# Side-chain choices in a nanobody against bromoperoxidase-catalase

The starting design was a nanobody (VHH) modelled against a largely helical surface of bromoperoxidase-catalase from Janthinobacterium sp. AD80. The target sequence may represent only one domain of the protein.

Target sequence: MEDDFTQAGNLFRLMSEQAKQNLFDNLAGPLSQVRPETLQRQLGHFDQADAAYGAGVRAALAARGVVL

Starting nanobody: QVQLVESGGGLVQPGGSLRLSCVDSRSTFGFYTRNWYRQAPGKERELVAALFTDGTTGYADSVKGRFTISRDNAKNTVYLQMRDLKPEDTAVYYCNLLDLLNLGNSPWGQGTQVTVSS

Predicted complex (target, then binder):
């Protein structure tokens, strides 16, 4: 069985571009309210799943004024 | 506690149809991909269908045109409608929810057996 990060990456790559953008925007809200340590850990998990997953979330956070 | 309950499996003749159900008694909100996997004897578990948060779907090539994934939000139930079933579709079918926010915490069900034979 694939690990959860590999599974998440595989499924992420099947999403439409609009679905991916909606995902990033939806994740950025809750993530903008967490402590920096927690945020960095979660960003690392997204990177493990797929580099574009992590990059997209970072871009959505930046659009909300979150400095990483 | 997170519980996924699959049902709807059974014995069916080639060319037949079944509809599988997966109830998630605890998932109401969040960013979940809803997925069906299957595992035939002696083989690894493989993705069959995925329902993404925007309502779009993905399918394994072996089932495209024959299987349809859908969801009834009021019942917190995900369905897999299987048509034109073939002996190679024989497997235990599992539903799975992938939490897109908290990767690494994806619950699985117990599975439901589908057997396609003459």
């Amino acid at each position: 069985m694939e690990d959860d990060f590999t599974q998440a990456g595989n499924l992420f790559r099947l999403m439409s571009e609009q679905a991916k953008q909606n995902l990033f925007d939806n994740l950025a809200g809750p993530l903008s309210q967490v402590r920096p340590e927690t945020l960095q850990r979660q960003l690392g998990h997204f990177d493990q799943a797929d580099a574009a997953y992590g990059a997209g979330v970072r871009a959505a956070l930046a659009a909300r004024g979150v400095v990483l | 506690q997170v519980q996924l309950v699959e049902s709807g499996g059974g014995l069916v003749q080639p060319g037949g149809s079944l509809r599988l159900s997966c109830v998630d008694s605890r998932s109401t909100f969040g960013f979940y991909t809803r997925n069906w996997y299957r595992q035939a004897p002696g083989k690894e578990r493989e993705l069959v269908a995925a329902l993404f948060t925007d309502g779009t779907t993905g399918y394994a090539d072996s089932v495209k045109g024959r299987f349809t994934i859908s969801r009834d939000n009021a019942k917190n139930t995900v369905y897999l409608q299987m048509r034109d079933l073939k002996p190679e579709d024989t497997a235990v079918y599992y539903c799975n929810l992938l939490d897109l926010l908290n990767l690494g915490n994806s619950p699985w069900g117990q599975g439901t057996q589908v057997t396609v034979s003459s």

Residues are numbered sequentially along each chain, without an antibody numbering scheme. All structures and effects on binding were computational predictions, not measurements.

The nanobody's third binding loop, CDR3, laid a series of leucines against the target: Leu98 on Ala8 and Leu11, Leu100 on Leu23, Leu101 on Leu27 and Leu31, and Leu103 among Phe5, Ala8, His45 and Phe46. Binder residues Thr33, Asn35, Leu47 and Phe52 gathered around target Leu11, while Phe31 in CDR1 covered target Asn26 and Leu27. Hydrogen bonds joined binder Tyr37 and Asn96 to target Gln7, and the backbone of binder Leu100 to target Tyr53.

## Trial 1: L103E

The CDR3 mutation L103E was predicted to weaken binding, and the starting design was retained. Leucine had occupied a largely nonpolar site formed by target Phe5, Ala8, His45 and Phe46. The glutamate variant could not be placed reliably, plausibly because burying a charge there is costly.

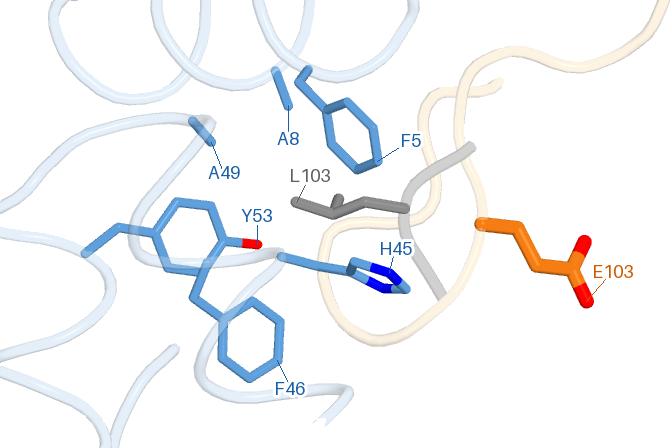
L103E is overlaid on the earlier design's pose near target Phe5, His45 and Phe46, with the old side chain gray, the new one orange and target residues blue. The close-ups each come from a single predicted structure, whose polar contacts are dashed; the text counts only contacts that most of the models share.

## Trial 2: G30R

With G30R in CDR1, the modelled interface improved greatly, and the mutation was carried forward. Glycine had made no lasting contact, whereas arginine hydrogen-bonded to the backbone of target Asn26. The backbone of binder Leu101 also gained a bond to target Gln42, although binder Thr33 left target Leu11. The benefit may have combined the reach of a long hydrogen-bond donor with an adjustment of the whole pose.

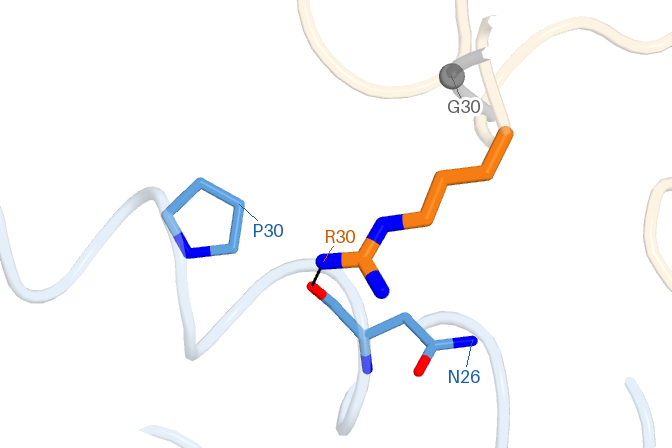
G30R is shown with target Asn26 and Pro30.

## Trial 3: G104R

G104R in CDR3 was expected to enhance affinity and joined the best design so far. Glycine had only grazed target Asp4, and arginine found no consistent partner, so direct contacts did not explain the gain. Longer-range attraction to the acidic Asp3 and Asp4 of the target was one possibility.

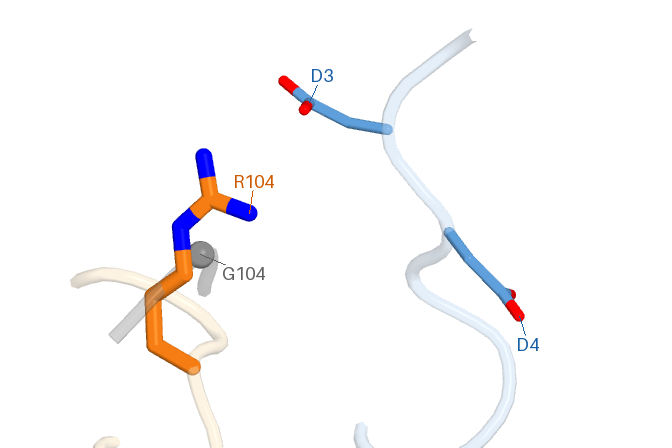
G104R is shown with target Asp3 and Asp4.

## Trial 4: F31I/R104Y

The pair F31I/R104Y was predicted to impair binding and was dropped. In CDR1, isoleucine kept the contacts with target Asn26 and Leu27 but missed Pro30, which the larger phenylalanine had reached. Binder Tyr104 merely brushed target Asp4 and lacked arginine's charge. Binder Leu98 and Leu100 also lost packing against target Gln7 and Tyr53, respectively. Either mutation could have been responsible.

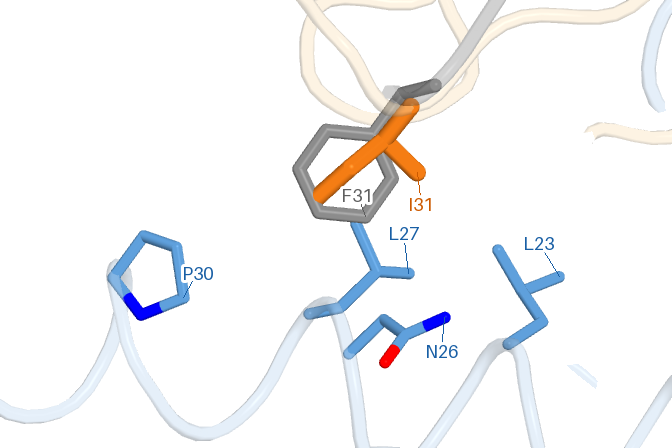
F31I is shown with target Leu23, Asn26, Leu27 and Pro30.

## Trial 5: T56I/L103F

With T56I/L103F, the modelled interface deteriorated sharply, and neither mutation was kept. Ile56 in CDR2 rested more fully on target Ala19 than threonine had. Binder Phe103 gained target Asp4 and Ala49 but lost His45, while binder Phe52 came away from target Leu11 and Leu14. A bulky ring at position 103 may have shifted the nanobody, although its effect was not isolated.

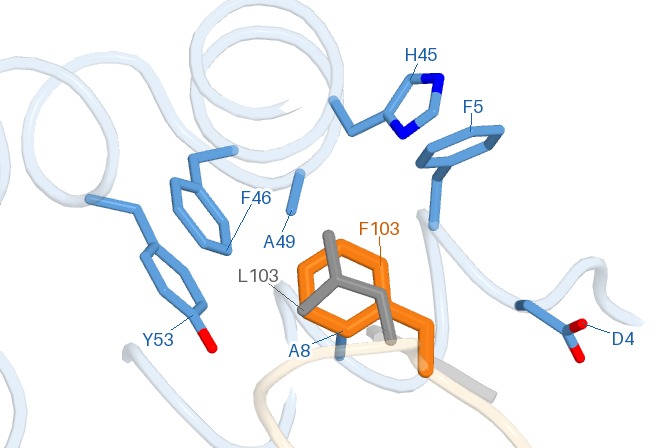
L103F is shown with target Asp4, Phe5, His45, Phe46 and Ala49.

## Trial 6: D54G

D54G in CDR2 was predicted to be harmless but offered no advantage, so aspartate stayed. It had only skimmed target Ala19 and Asn22, and glycine made no persistent contact. This side chain apparently contributed little at that stage.

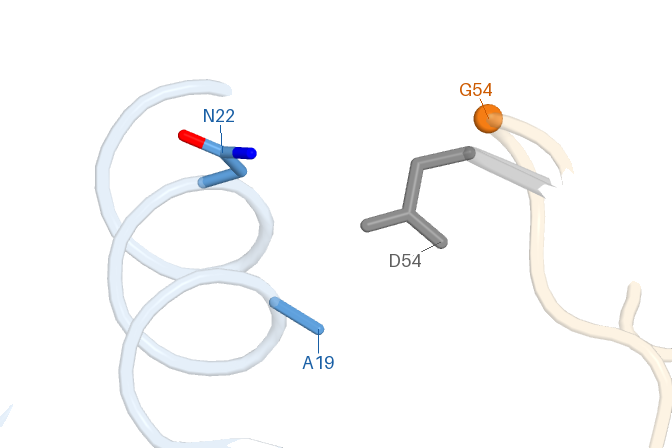
D54G is shown with target Ala19 and Asn22.

## Trial 7: N35G/F52W/L101V/L103F

The combination N35G/F52W/L101V/L103F was expected to reduce affinity greatly and was discarded. All the replaced residues had touched the target: Asn35 and Phe52 around its Leu11, Leu101 at its Leu27 and Leu31, and Leu103 in its aromatic site. No dependable pose emerged for the variant. Shrinking two side chains while enlarging two others probably spoiled the fit, but no single mutation could be blamed.

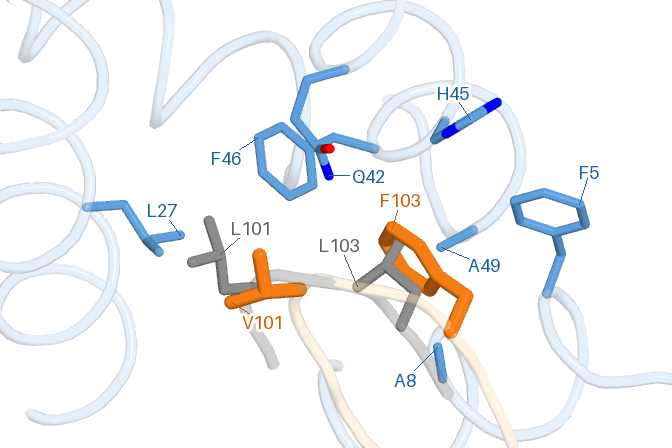
L103F and L101V are shown with target Phe5, Leu27, Gln42 and Phe46.

## Trial 8: L103P

L103P was predicted to be very harmful, and leucine remained. Its contacts had included target Phe5, Ala8, His45, Phe46 and Tyr53, whereas the proline variant had no trustworthy placement. Proline offers less nonpolar reach and restricts the backbone, so it may have both underfilled the site and distorted CDR3.

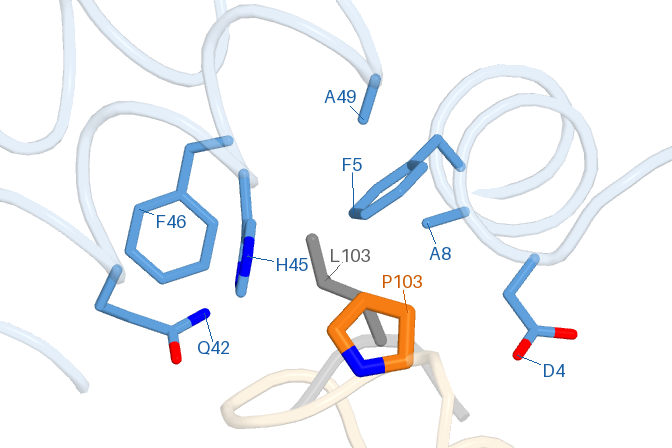
L103P is shown with target Phe5, Ala8, His45 and Phe46.

## Trial 9: T56N

The CDR2 mutation T56N was predicted to weaken binding and was not adopted. Threonine had lain at the fringe of target Ala19, and asparagine made similarly faint contact with target Ser16 and Ala19. These marginal contacts did not account for the decline.

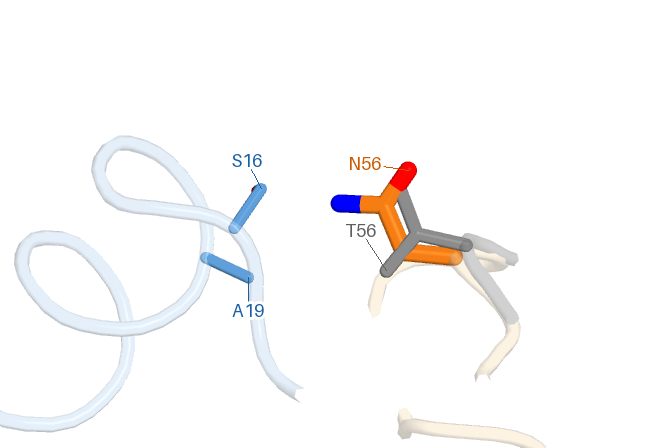
T56N is shown with target Ser16 and Ala19.

## Trial 10: L98F/S106A

Together, the CDR3 mutations L98F/S106A were predicted to strengthen binding, and both were carried forward. Phenylalanine covered target Gln7, Ala8 and Leu11, as leucine had, while neither residue at binder position 106 engaged the target. Binder Tyr37 and Asn96 recovered their hydrogen bonds to target Gln7, which had lapsed since the start, although binder Leu100 lost packing against target Tyr53. The broader ring may have seated this region better, but an indirect contribution from alanine could not be excluded.

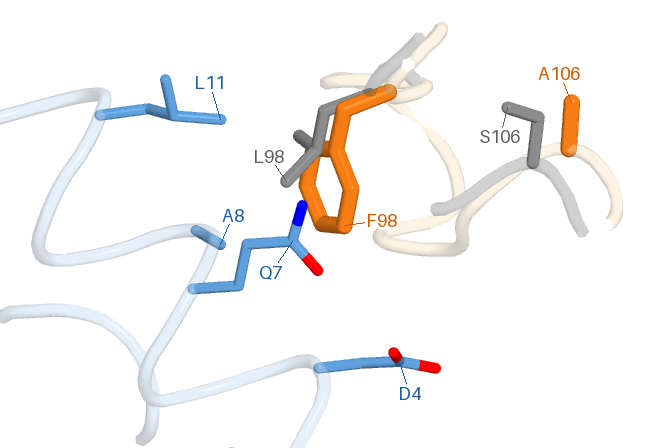
L98F and S106A are shown with target Asp4, Gln7, Ala8 and Leu11.

## Trial 11: R30K/L101I

R30K/L101I was predicted to impair binding severely, leaving the best design so far unchanged. Binder Arg30 had lain against target Asn26 and hydrogen-bonded to it, and lysine did neither. Binder Ile101 preserved the backbone bond to target Gln42 and the contact with Leu27 but lost Leu31. Charge and hydrophobicity were conserved, which suggested that side-chain shape mattered at one or both positions.

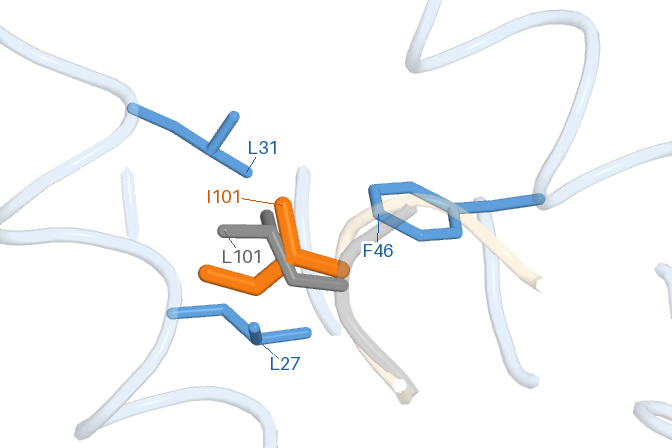
L101I is shown with target Leu27, Leu31 and Phe46.

## Trial 12: F52Y/D54Y/T56I/F98H

With F52Y/D54Y/T56I/F98H, the modelled interface deteriorated, and the set was rejected. In CDR2, Tyr52 bonded to the backbone of target Leu11 but lost Leu14, and Ile56 took over target Ala19 as Tyr54 left it. In CDR3, His98 no longer lay against target Gln7, and the bond from binder Asn96 to that residue disappeared. New contacts evidently did not offset the losses, possibly because more polar rings suited the surroundings of target Leu11 less well.

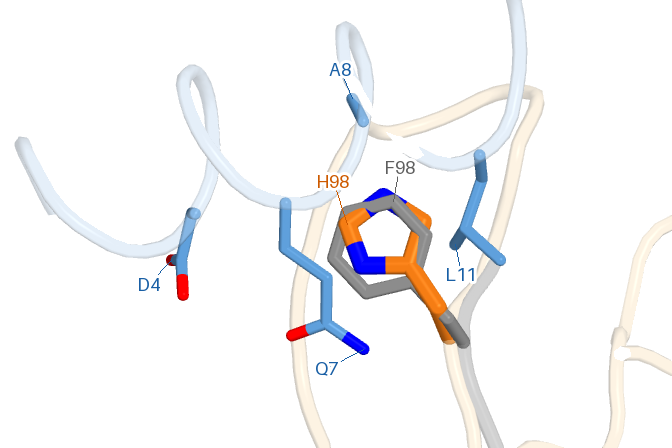
F98H is shown with target Gln7, Ala8 and Leu11.

## Trial 13: T28S/T53P/T56S/N105S

The set T28S/T53P/T56S/N105S was predicted to be helpful and became part of the best design so far. Binder positions 28 and 53 stayed clear of the target, and position 56 still only grazed its Ala19. Like asparagine, Ser105 in CDR3 bonded to target Asp4 and Gln7, although the Asp4 bond now came from the binder's backbone. Binder Asn35 regained target Leu11, and binder Asp54 settled against target Asn22. Proline may have steadied CDR2, but the gain could be assigned only to the group.

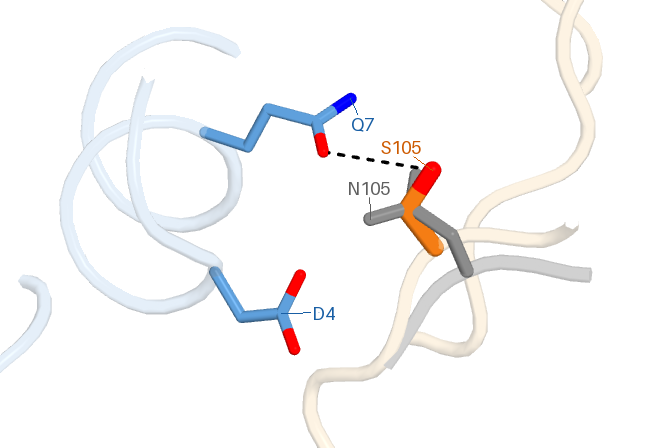
N105S is shown with target Asp4 and Gln7.

## Trial 14: S105N

The reversion S105N left predicted binding essentially unchanged, so serine was retained. Asparagine again hydrogen-bonded to target Asp4 and Gln7, while binder Asn35 lost its contact with target Leu11. Either polar residue appeared adequate, implying that the preceding gain owed more to the other mutations in that set.

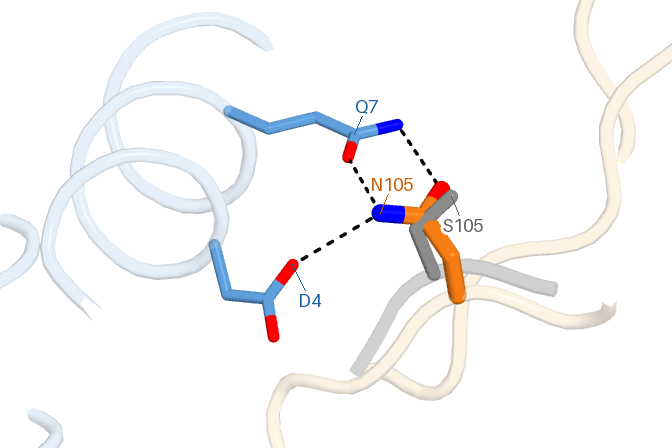
S105N is shown with target Asp4 and Gln7.

## Trial 15: F52W/L101I/L103I/R104I

F52W/L101I/L103I/R104I was expected to reduce affinity substantially and was set aside. Binder Trp52 lost target Leu11, Ile101 again lost target Leu31, and Ile103 exchanged target His45 for Asp4. Binder Ile104 stayed at the edge of target Asp4 but carried no positive charge. Isoleucine branches closer to the backbone than leucine and may have fitted these sites poorly, though the individual effects were not separated.

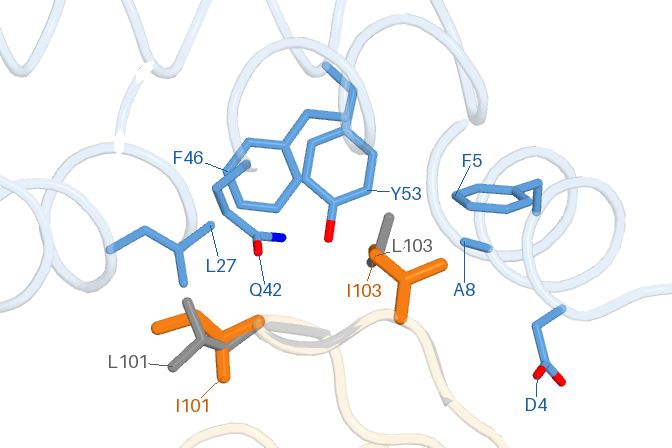
L103I and L101I are shown with target Phe5, Leu27, Phe46 and Tyr53.

## Trial 16: L101M

L101M was predicted to be harmless, with no clear benefit, and leucine was kept. Methionine preserved the contacts with target Leu27 and Leu31 and the backbone bond to Gln42, and it added target Pro30. Its flexible chain apparently supplied the reach that isoleucine had lacked.

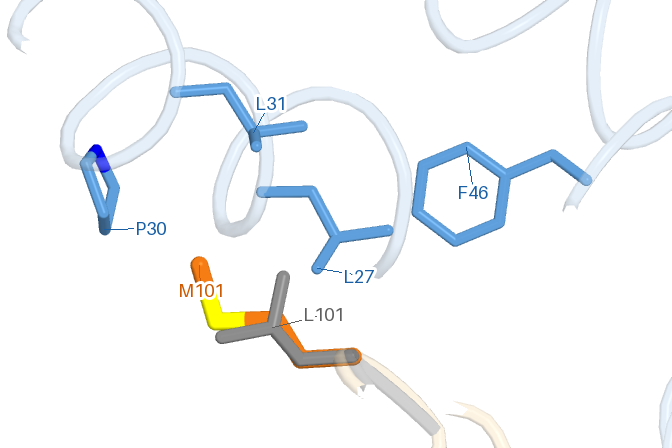
L101M is shown with target Leu27, Pro30, Leu31 and Phe46.

## The final design and what the target favored

The best design overall came from trial 13 and carried T28S/G30R/T53P/T56S/L98F/G104R/N105S/S106A. Its interface was modelled with confidence, and its predicted binding was far better than that of the starting design.

Final nanobody: QVQLVESGGGLVQPGGSLRLSCVDSRSSFRFYTRNWYRQAPGKERELVAALFPDGSTGYADSVKGRFTISRDNAKNTVYLQMRDLKPEDTAVYYCNLFDLLNLRSAPWGQGTQVTVSS

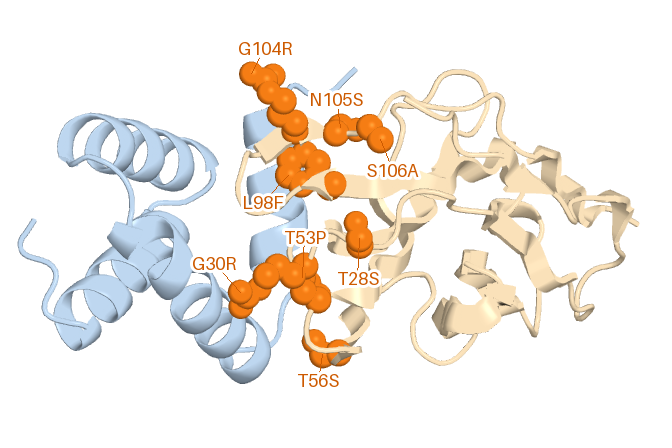
The final complex is shown with the target pale blue, the binder pale orange and side chains that differ from the start as orange spheres.

The predictions favored a closely fitted nonpolar core. In the binder, this meant leucine at 103 for the target's aromatic site, leucine or methionine at 101 to span target Leu27 and Leu31, and Leu100 against target Leu23. Phenylalanines at binder positions 52 and 98 flanked target Leu11, and another at 31 covered target Asn26, Leu27 and Pro30, although these positions were varied only in combinations.

Around this core, the favored designs bonded binder Tyr37 and Asn96 to target Gln7 and accepted serine or asparagine at 105 for target Asp4 and Gln7. Arginine was preferred to glycine at binder positions 30 and 104, though neither arginine held a firm contact in the final model, leaving their roles uncertain.

The predictions argued against glutamate or proline at binder position 103 and asparagine at 56. They also disfavored combinations containing phenylalanine or isoleucine at 103, isoleucine or valine at 101, or tryptophan at 52. On this surface, matching side-chain shape appeared to matter more than adding hydrophobic bulk.